A nanobody against the β-sheet face of a PAS domain

The site on the target, a PAS domain-containing protein from an Actinomycetes bacterium, posed the problem of recognizing a largely nonpolar set of β-strands. Aliphatic and aromatic side chains offer surface to bury, but few directional interactions to fix a partner in one orientation.

Target sequence: MSNLATPAFLVGLDGTLVFYNEAAAELLGVGFEEAGPMAAEEWAGRFDPVGIEGEDVPLDELPLGIALIEGRPAHRALRIRAATGEVQTIEATAFPIVGHEGRSGAIAIFWSVAS

Starting binder, a 126-residue nanobody: QVQLQESGGGLVMTGGSLRLSCAVSGRTDDINVVAWFRQAPGKEREFVSGMVYEGPLSYSADSVKDRFTISRDKTKNTVYLQMNSLKPEDTAVYYCAAIAVLRNPYTGELRLQFYWGQGTQVTVSS

In silico complex, binder last:
Amino acid sequence: MSNLATPAFLVGLDGTLVFYNEAAAELLGVGFEEAGPMAAEEWAGRFDPVGIEGEDVPLDELPLGIALIEGRPAHRALRIRAATGEVQTIEATAFPIVGHEGRSGAIAIFWSVAS
Amino acid sequence: QVQLQESGGGLVMTGGSLRLSCAVSGRTDDINVVAWFRQAPGKEREFVSGMVYEGPLSYSADSVKDRFTISRDKTKNTVYLQMNSLKPEDTAVYYCAAIAVLRNPYTGELRLQFYWGQGTQVTVSS
Repeated sequence: MSNLATPAFLVGLDGTLVFYNEAAAELLGVGFEEAGPMAAEEWAGRFDPVGIEGEDVPLDELPLGIALIEGRPAHRALRIRAATGEVQTIEATAFPIVGHEGRSGAIAIFWSVAS
Repeated sequence: QVQLQESGGGLVMTGGSLRLSCAVSGRTDDINVVAWFRQAPGKEREFVSGMVYEGPLSYSADSVKDRFTISRDKTKNTVYLQMNSLKPEDTAVYYCAAIAVLRNPYTGELRLQFYWGQGTQVTVSS
């Protein structure tokens, strides 16, 4: 089995990043074991996600926001800033998590795309 | 704890179709998302199609959205990828993945766990 992991976020209903994997840690510049949970404004500020033409994207229009608010999968190409300072184009897809009491958060996966 | 077994790959002509299967077994209660990824020679593994495990909600990457469909047979615990109108650029090893949300029994903290199959080769020839 390949050990390659796709960067992934797990967020709660309020957008708090409650877990992220090692692949995502490389982009954030800090491992989850060290940083712990992260408020939405904090991880959005670190990633600085914008549209592929540099336009501002409100948090509720990002795939995670759509999954949390509208309860449906969503996808968008974005530019983000890695912890290295490098701007990368990624594709992000988010899926709502539904527990026994209704929606309970969302999972996002994302991957780099060529230019 | 979760095991994934892919099948259905092979050699196919441009314009042809294949259906990949991913048998899901083990402790499936915590699975939230199932997805297909692919990796072409010399390229990074990329997302193809995914769905909410419990429901019909799905998304496929733009490059395949009109040609590939993910689905699940709940009675067989099997996830499918129906691939139509195949092109040479679809040639890759296709991997089934399951994403689970796990709770640490001592701390209550949540974590994501990816489970991967071994992959199945799809080759699309001219």

All structures and outcomes were computed from models of the complex, not measured. Numbering runs sequentially along each chain and follows no antibody scheme.

At the start, the binder's CDR1 loop lay against target Phe95 and Ile107, and CDR2 against target Pro73, His75, Phe95 and Pro96. CDR3 covered the region around target Ala8, Leu10 and Phe19, while framework phenylalanines met target Ile109 and its neighbours.

Variant 1. With tyrosine in place of both Leu57 and Val101, the binder was predicted to bind far less strongly than the starting design. Leu57 in CDR2 had rested on target Pro73, and Val101 in CDR3 on target Leu10. The variant could not be placed reliably, so crowding by either ring was only a possibility.

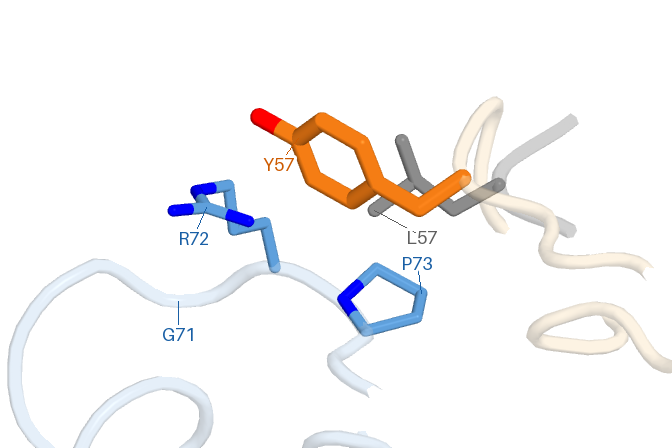
Tyrosine in place of binder Leu57 near target Gly71, Arg72 and Pro73, with the old side chain gray, the new one orange and target residues blue. Only one of the repeated predictions is pictured each time, with dashes for its possible hydrogen bonds; the description keeps to bonds found in a majority of the models.

Variant 2. Where leucine replaced Gly50 and valine replaced Arg111, predicted affinity fell steeply. Gly50 in CDR2 had grazed target Phe95, while Arg111 in CDR3 had lain against target Phe19 and formed a salt bridge with target Glu33. No dependable complex emerged, and either added bulk or lost charge could have been responsible.

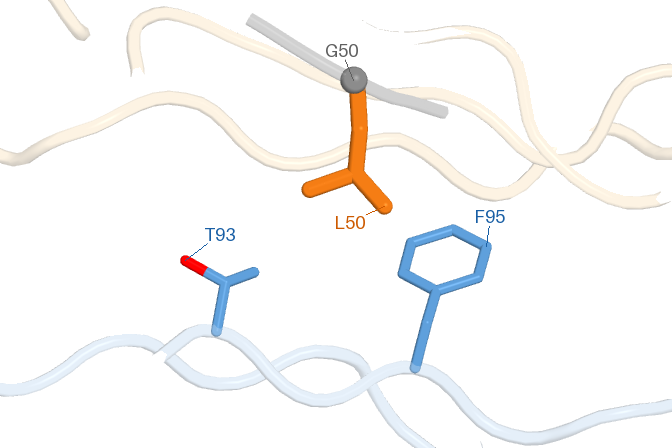
Leucine in place of binder Gly50, with target Thr93 and Phe95.

Variant 3. The modelled grip of the variant with leucine in place of Val33 and tryptophan in place of Phe114 loosened. Val33 in CDR1 had met target Phe95, and Phe114 in CDR3 had covered target Thr6, Ala8 and Ile109. Both substitutions enlarged a hydrophobic side chain, suggesting limited room, although the new geometry was uncertain.

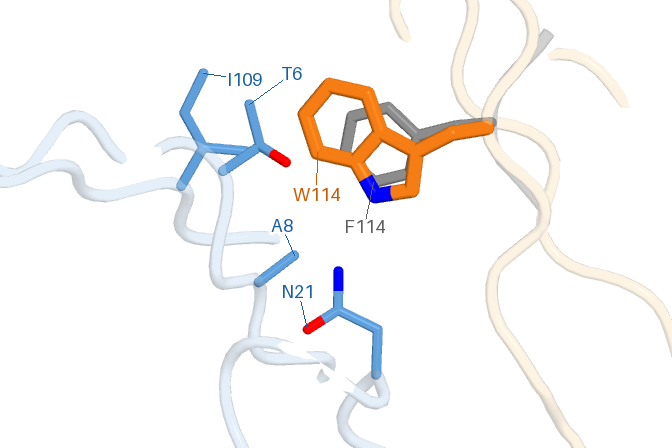
Tryptophan in place of binder Phe114, with target Thr6, Ala8, Asn21 and Ile109.

Variant 4. Tyrosine in place of Gly50: computed binding deteriorated sharply versus the running best, still the starting design. No credible arrangement was found. Because even glycine brushed target Phe95, there was probably too little space for a ring, though the binder's backbone may also have needed glycine's flexibility.

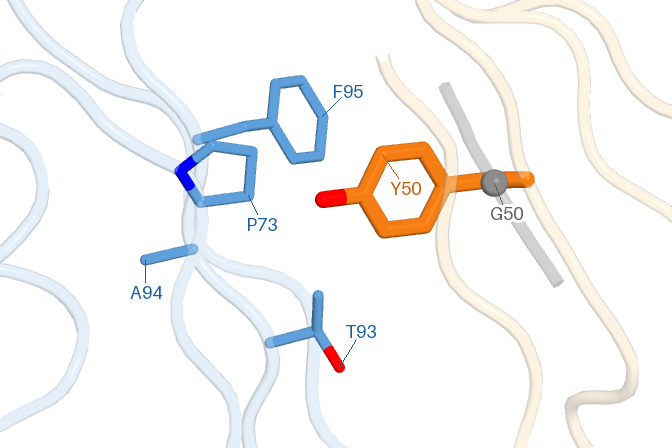
Tyrosine in place of binder Gly50, with target Pro73, Thr93, Ala94 and Phe95.

Variant 5. Given glutamine in place of Asn32, the binder was expected to bind more strongly. This CDR1 asparagine had leaned on target Ile107, whereas glutamine lay against target Ile97 and hydrogen-bonded to the backbone of target Val98. One extra methylene apparently brought the amide within reach of the main chain, which offers polar partners even in a nonpolar strand. This variant became the running best and the basis for further substitutions.

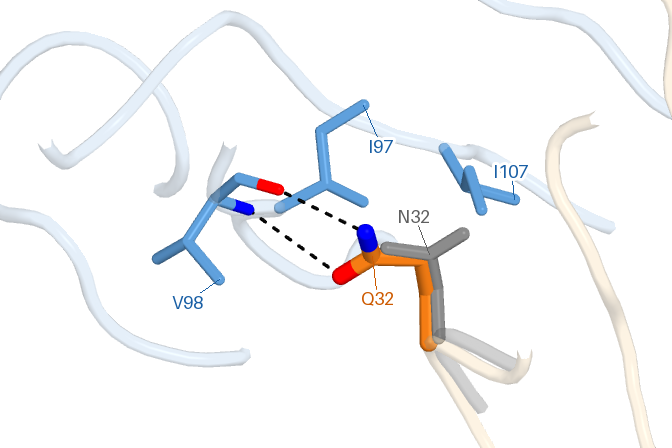
Glutamine in place of binder Asn32, with target Ile97, Val98 and Ile107.

Variant 6. Where proline replaced Gly50 and tyrosine replaced Arg111, predicted affinity dropped far below that of the running best. The original residues had met target Phe95, faintly, and target Phe19, respectively; the new contacts could not be established. Proline may have distorted the backbone, but its effect was not separable from tyrosine's.

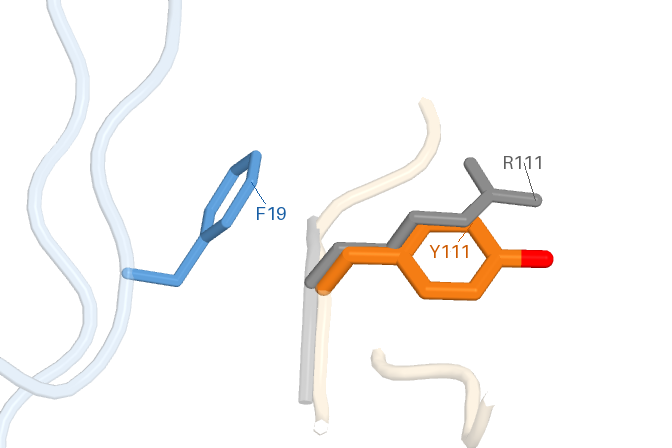
Tyrosine in place of binder Arg111, with target Phe19.

Variant 7. The computed grip of the variant with glycine in place of Val33 and tyrosine in place of Gly50 loosened greatly. Both positions had faced target Phe95, and the binder now lacked a well-defined orientation. Removing the valine side chain evidently did not rescue the tyrosine, which had already been costly alone.

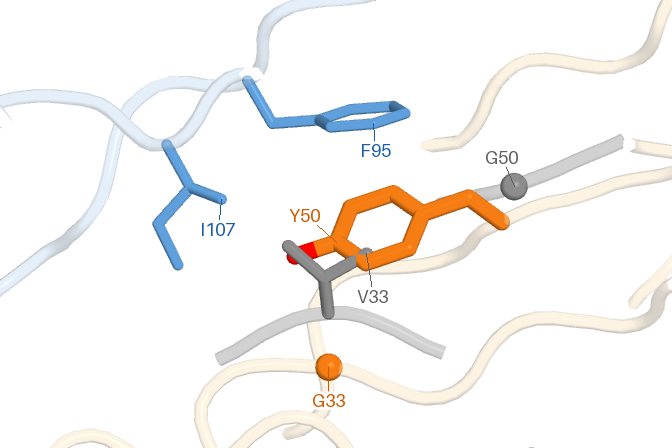
Tyrosine in place of binder Gly50 and glycine in place of Val33, with target Phe95 and Ile107.

Variant 8. Leucine in place of Gln32 and glycine in place of Phe114: predicted binding deteriorated severely versus the running best. The model was too uncertain to interpret. However, leucine's side chain cannot hydrogen-bond to target Val98, and glycine leaves no ring to cover target Thr6, Ala8 and Ile109. Either loss could have mattered.

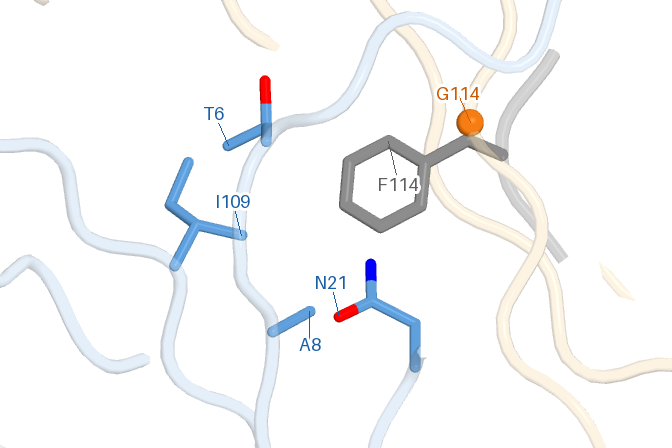
Glycine in place of binder Phe114, with target Thr6, Ala8, Asn21 and Ile109.

Variant 9. With methionine in place of Ser58 and alanine in place of Leu112, the binder was predicted to bind less strongly. Position 58 in CDR2 only skimmed target Pro73, before and after. Leu112 in CDR3 had nestled among target Ala8, Leu10, Phe19 and Ile107, of which alanine reached only Phe19. Lost hydrophobic burial was the likelier cause.

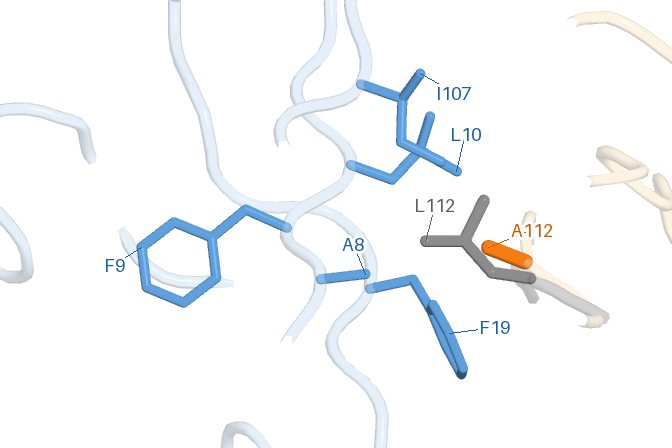
Alanine in place of binder Leu112, with target Ala8, Leu10, Phe19 and Ile107.

Variant 10. Where lysine replaced Arg111 and isoleucine replaced Leu112, modelled affinity slipped. Lysine kept only a trace of arginine's contact with target Phe19. Isoleucine retained leucine's partners, and binder Ile99 gained contact with target Ile109. The cost may have come from losing the flat guanidinium group beside an aromatic ring, or from isoleucine's different branching.

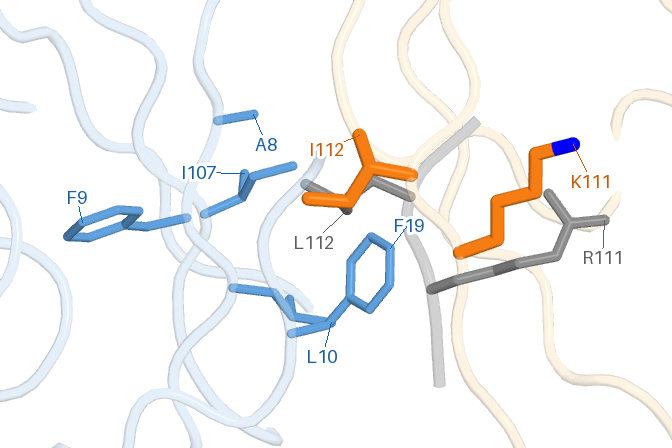
Isoleucine in place of binder Leu112 and lysine in place of Arg111, with target Ala8, Leu10, Phe19 and Ile107.

Variant 11. The predicted grip of the variant with aspartate in place of Leu110 and histidine in place of Leu112 loosened. Leu110 in CDR3 had pressed against target Leu10, whereas aspartate merely brushed target Leu10, Val18 and Phe19. Histidine lost target Leu10 but added target Phe9, Tyr20 and Asn21, and binder Arg103 formed a salt bridge with target Glu101. These additions apparently did not repay the loss of nonpolar cover.

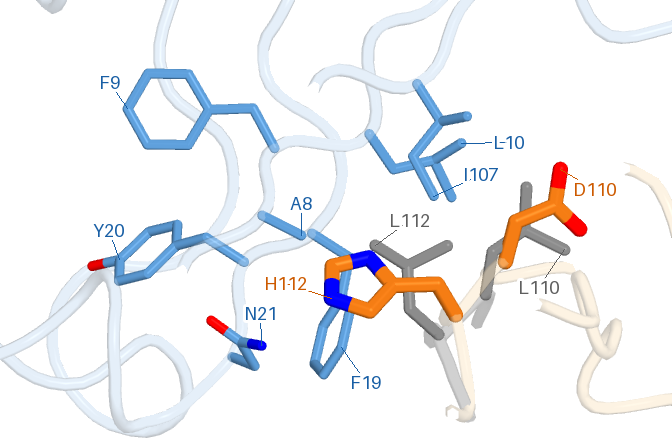
Histidine in place of binder Leu112 and aspartate in place of Leu110, with target Ala8, Phe9, Leu10, Phe19, Tyr20, Asn21 and Ile107.

Variant 12. Aspartate in place of Tyr59 and arginine in place of Leu112: computed binding deteriorated greatly versus the running best. Tyr59 in CDR2 had rested against target His75, and Leu112 in the hydrophobic patch around target Leu10. Removing a ring and burying a charge were both plausible penalties, but there was no trustworthy structure to distinguish them.

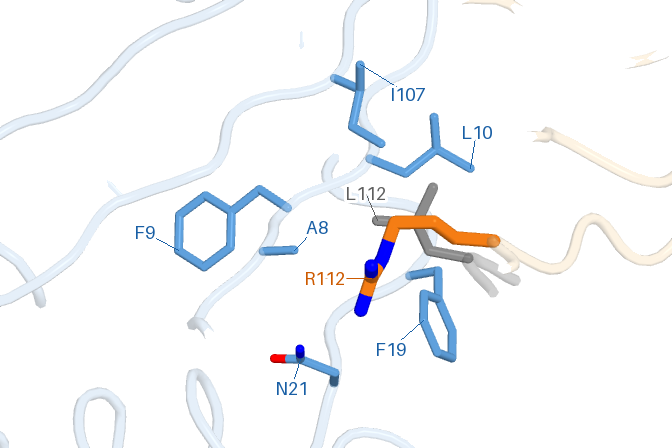
Arginine in place of binder Leu112, with target Ala8, Leu10, Phe19 and Ile107.

Variant 13. Given leucine in place of Val101, the binder was expected to bind far less strongly. Leucine still touched target Leu10, while binder Gln32 gained contact with target Ile107 and binder Trp116 with target Leu4. The contacts did not explain the loss. Valine's compact shape may have mattered to the conformation of CDR3.

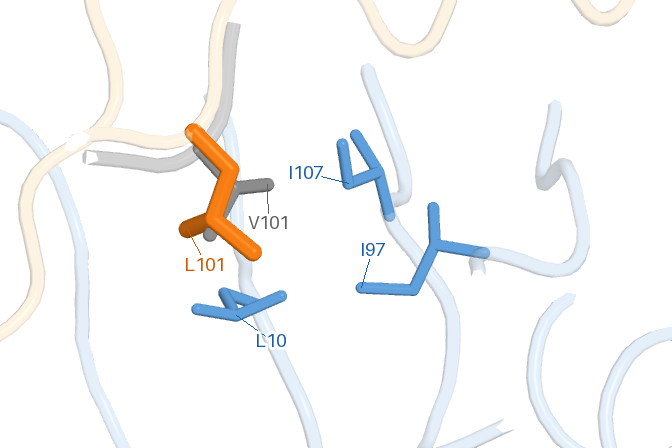
Leucine in place of binder Val101, with target Leu10, Ile97 and Ile107.

Variant 14. Where phenylalanine replaced Val33, predicted affinity plunged. Valine had sat against target Phe95, and the variant found no convincing placement. Two aromatic rings can associate favorably, but they need space to align, which this position probably lacked.

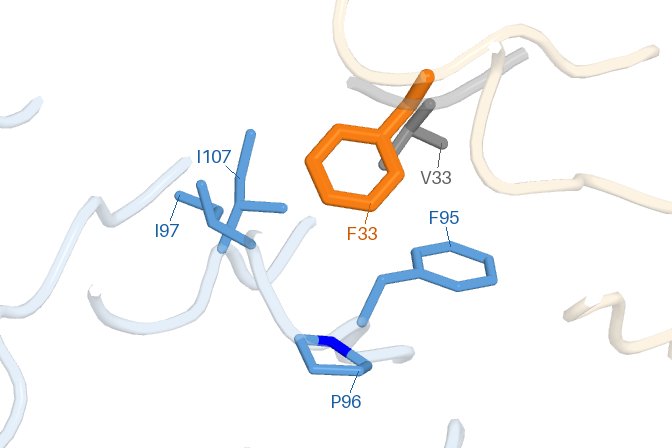
Phenylalanine in place of binder Val33, with target Phe95, Pro96, Ile97 and Ile107.

Variant 15. The modelled grip of the variant with phenylalanine in place of both Met51 and Val101 loosened drastically. Met51 in CDR2 had made only glancing contact with target Phe95, while Val101 had adjoined target Leu10. The new interface was unresolved. The outcome fitted a size limit at position 101, though a disturbance at 51 could not be excluded.

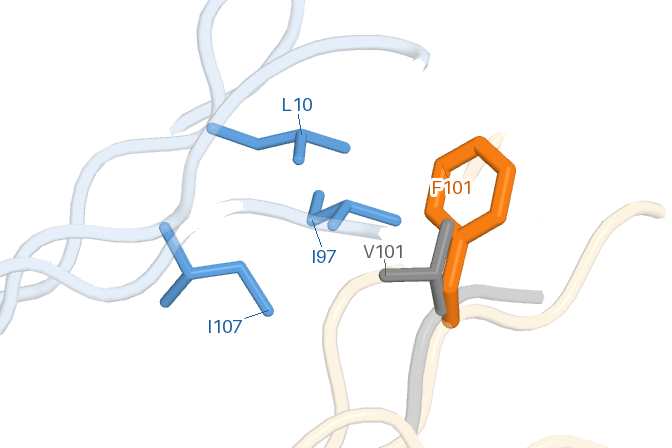
Phenylalanine in place of binder Val101, with target Leu10, Ile97 and Ile107.

Variant 16. Isoleucine in place of both Val101 and Phe114: predicted binding deteriorated sharply versus the running best. One substitution lengthened the side chain facing target Leu10, and the other removed the flat ring over target Thr6, Ala8 and Ile109. No reliable contacts could be assigned, but conserving hydrophobicity without shape appeared insufficient.

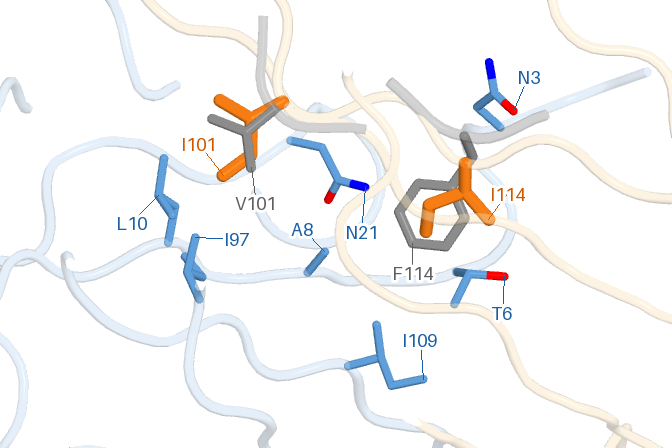
Isoleucine in place of binder Phe114 and Val101, with target Thr6, Ala8, Leu10, Ile97 and Ile109.

Variant 17. With tyrosine in place of Gln32 and leucine in place of Val33, the binder was computed to bind far less strongly. The amide that had bonded to target Val98 was gone, and the side chain facing target Phe95 had grown. CDR1 may have become too bulky, although its placement was too doubtful to confirm this.

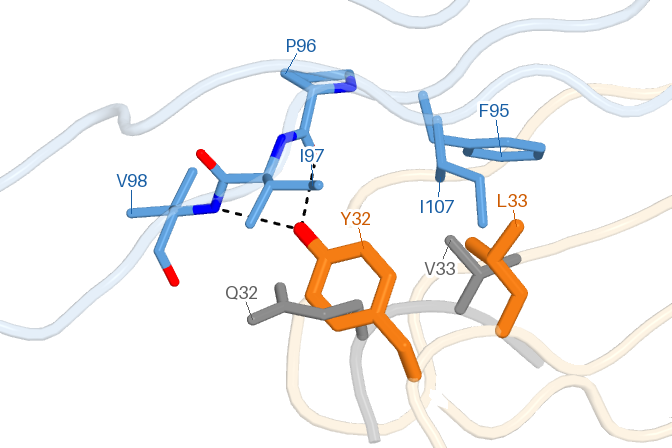
Tyrosine in place of binder Gln32 and leucine in place of Val33, with target Phe95, Ile97 and Val98.

Variant 18. Where aspartate replaced Leu57 and glutamate replaced Arg103, predicted affinity climbed. Aspartate kept leucine's contact with target Pro73, and position 103 in CDR3 had no persistent target partner before or after, so the contacts left the gain unexplained. The more negative charge may have helped, perhaps near target Arg72, but neither substitution was tested alone. Both entered the running best.

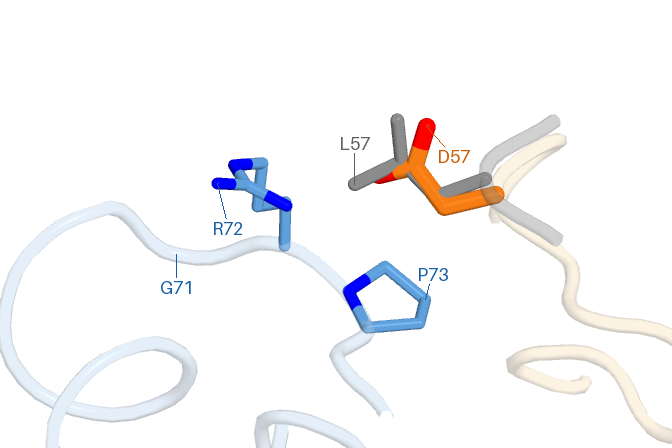
Aspartate in place of binder Leu57, with target Gly71, Arg72 and Pro73.

The best design overall was variant 18, with glutamine in place of Asn32, aspartate in place of Leu57 and glutamate in place of Arg103. Its predicted binding was far better than that of the starting design, and its interface was modelled with moderate confidence.

Final sequence: QVQLQESGGGLVMTGGSLRLSCAVSGRTDDIQVVAWFRQAPGKEREFVSGMVYEGPDSYSADSVKDRFTISRDKTKNTVYLQMNSLKPEDTAVYYCAAIAVLENPYTGELRLQFYWGQGTQVTVSS

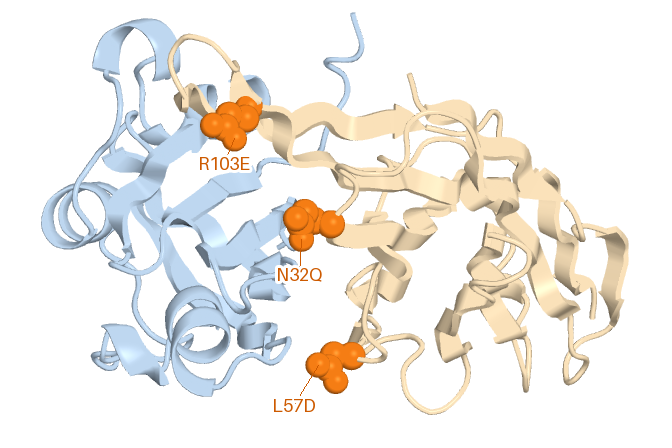
The whole final complex, with the target pale blue, the binder pale orange and the side chains that differ from the start as orange spheres.

The predictions favored a closely fitted hydrophobic surface on the binder. In CDR3, this meant compact Val101 against target Leu10 and Ile107, Leu110 against target Leu10, Leu112 among target Ala8, Leu10, Phe19 and Ile107, Arg111 along target Phe19, and aromatic Phe114 over target Thr6 and Ala8. In CDR1 and CDR2, small Val33 met target Phe95, and the ring of Tyr59 met target His75 and Thr93. Of these positions, only 33 and 101 were varied alone. Binder Phe47, on target Ile109 and Trp111, Val52, on target Phe95 and Pro96, and Trp116, hydrogen-bonded to the backbone of target Leu4, completed the interface but went untested.

Around this core, the predictions favored an amide at binder position 32 long enough to reach the backbone of target Val98, and acidic residues at 57 and 103 taken together. They argued against replacing binder Gly50 or enlarging Val33 and Val101 and, on the weaker evidence of paired substitutions, against reshaping Phe114 or making Leu112 smaller, differently branched or polar.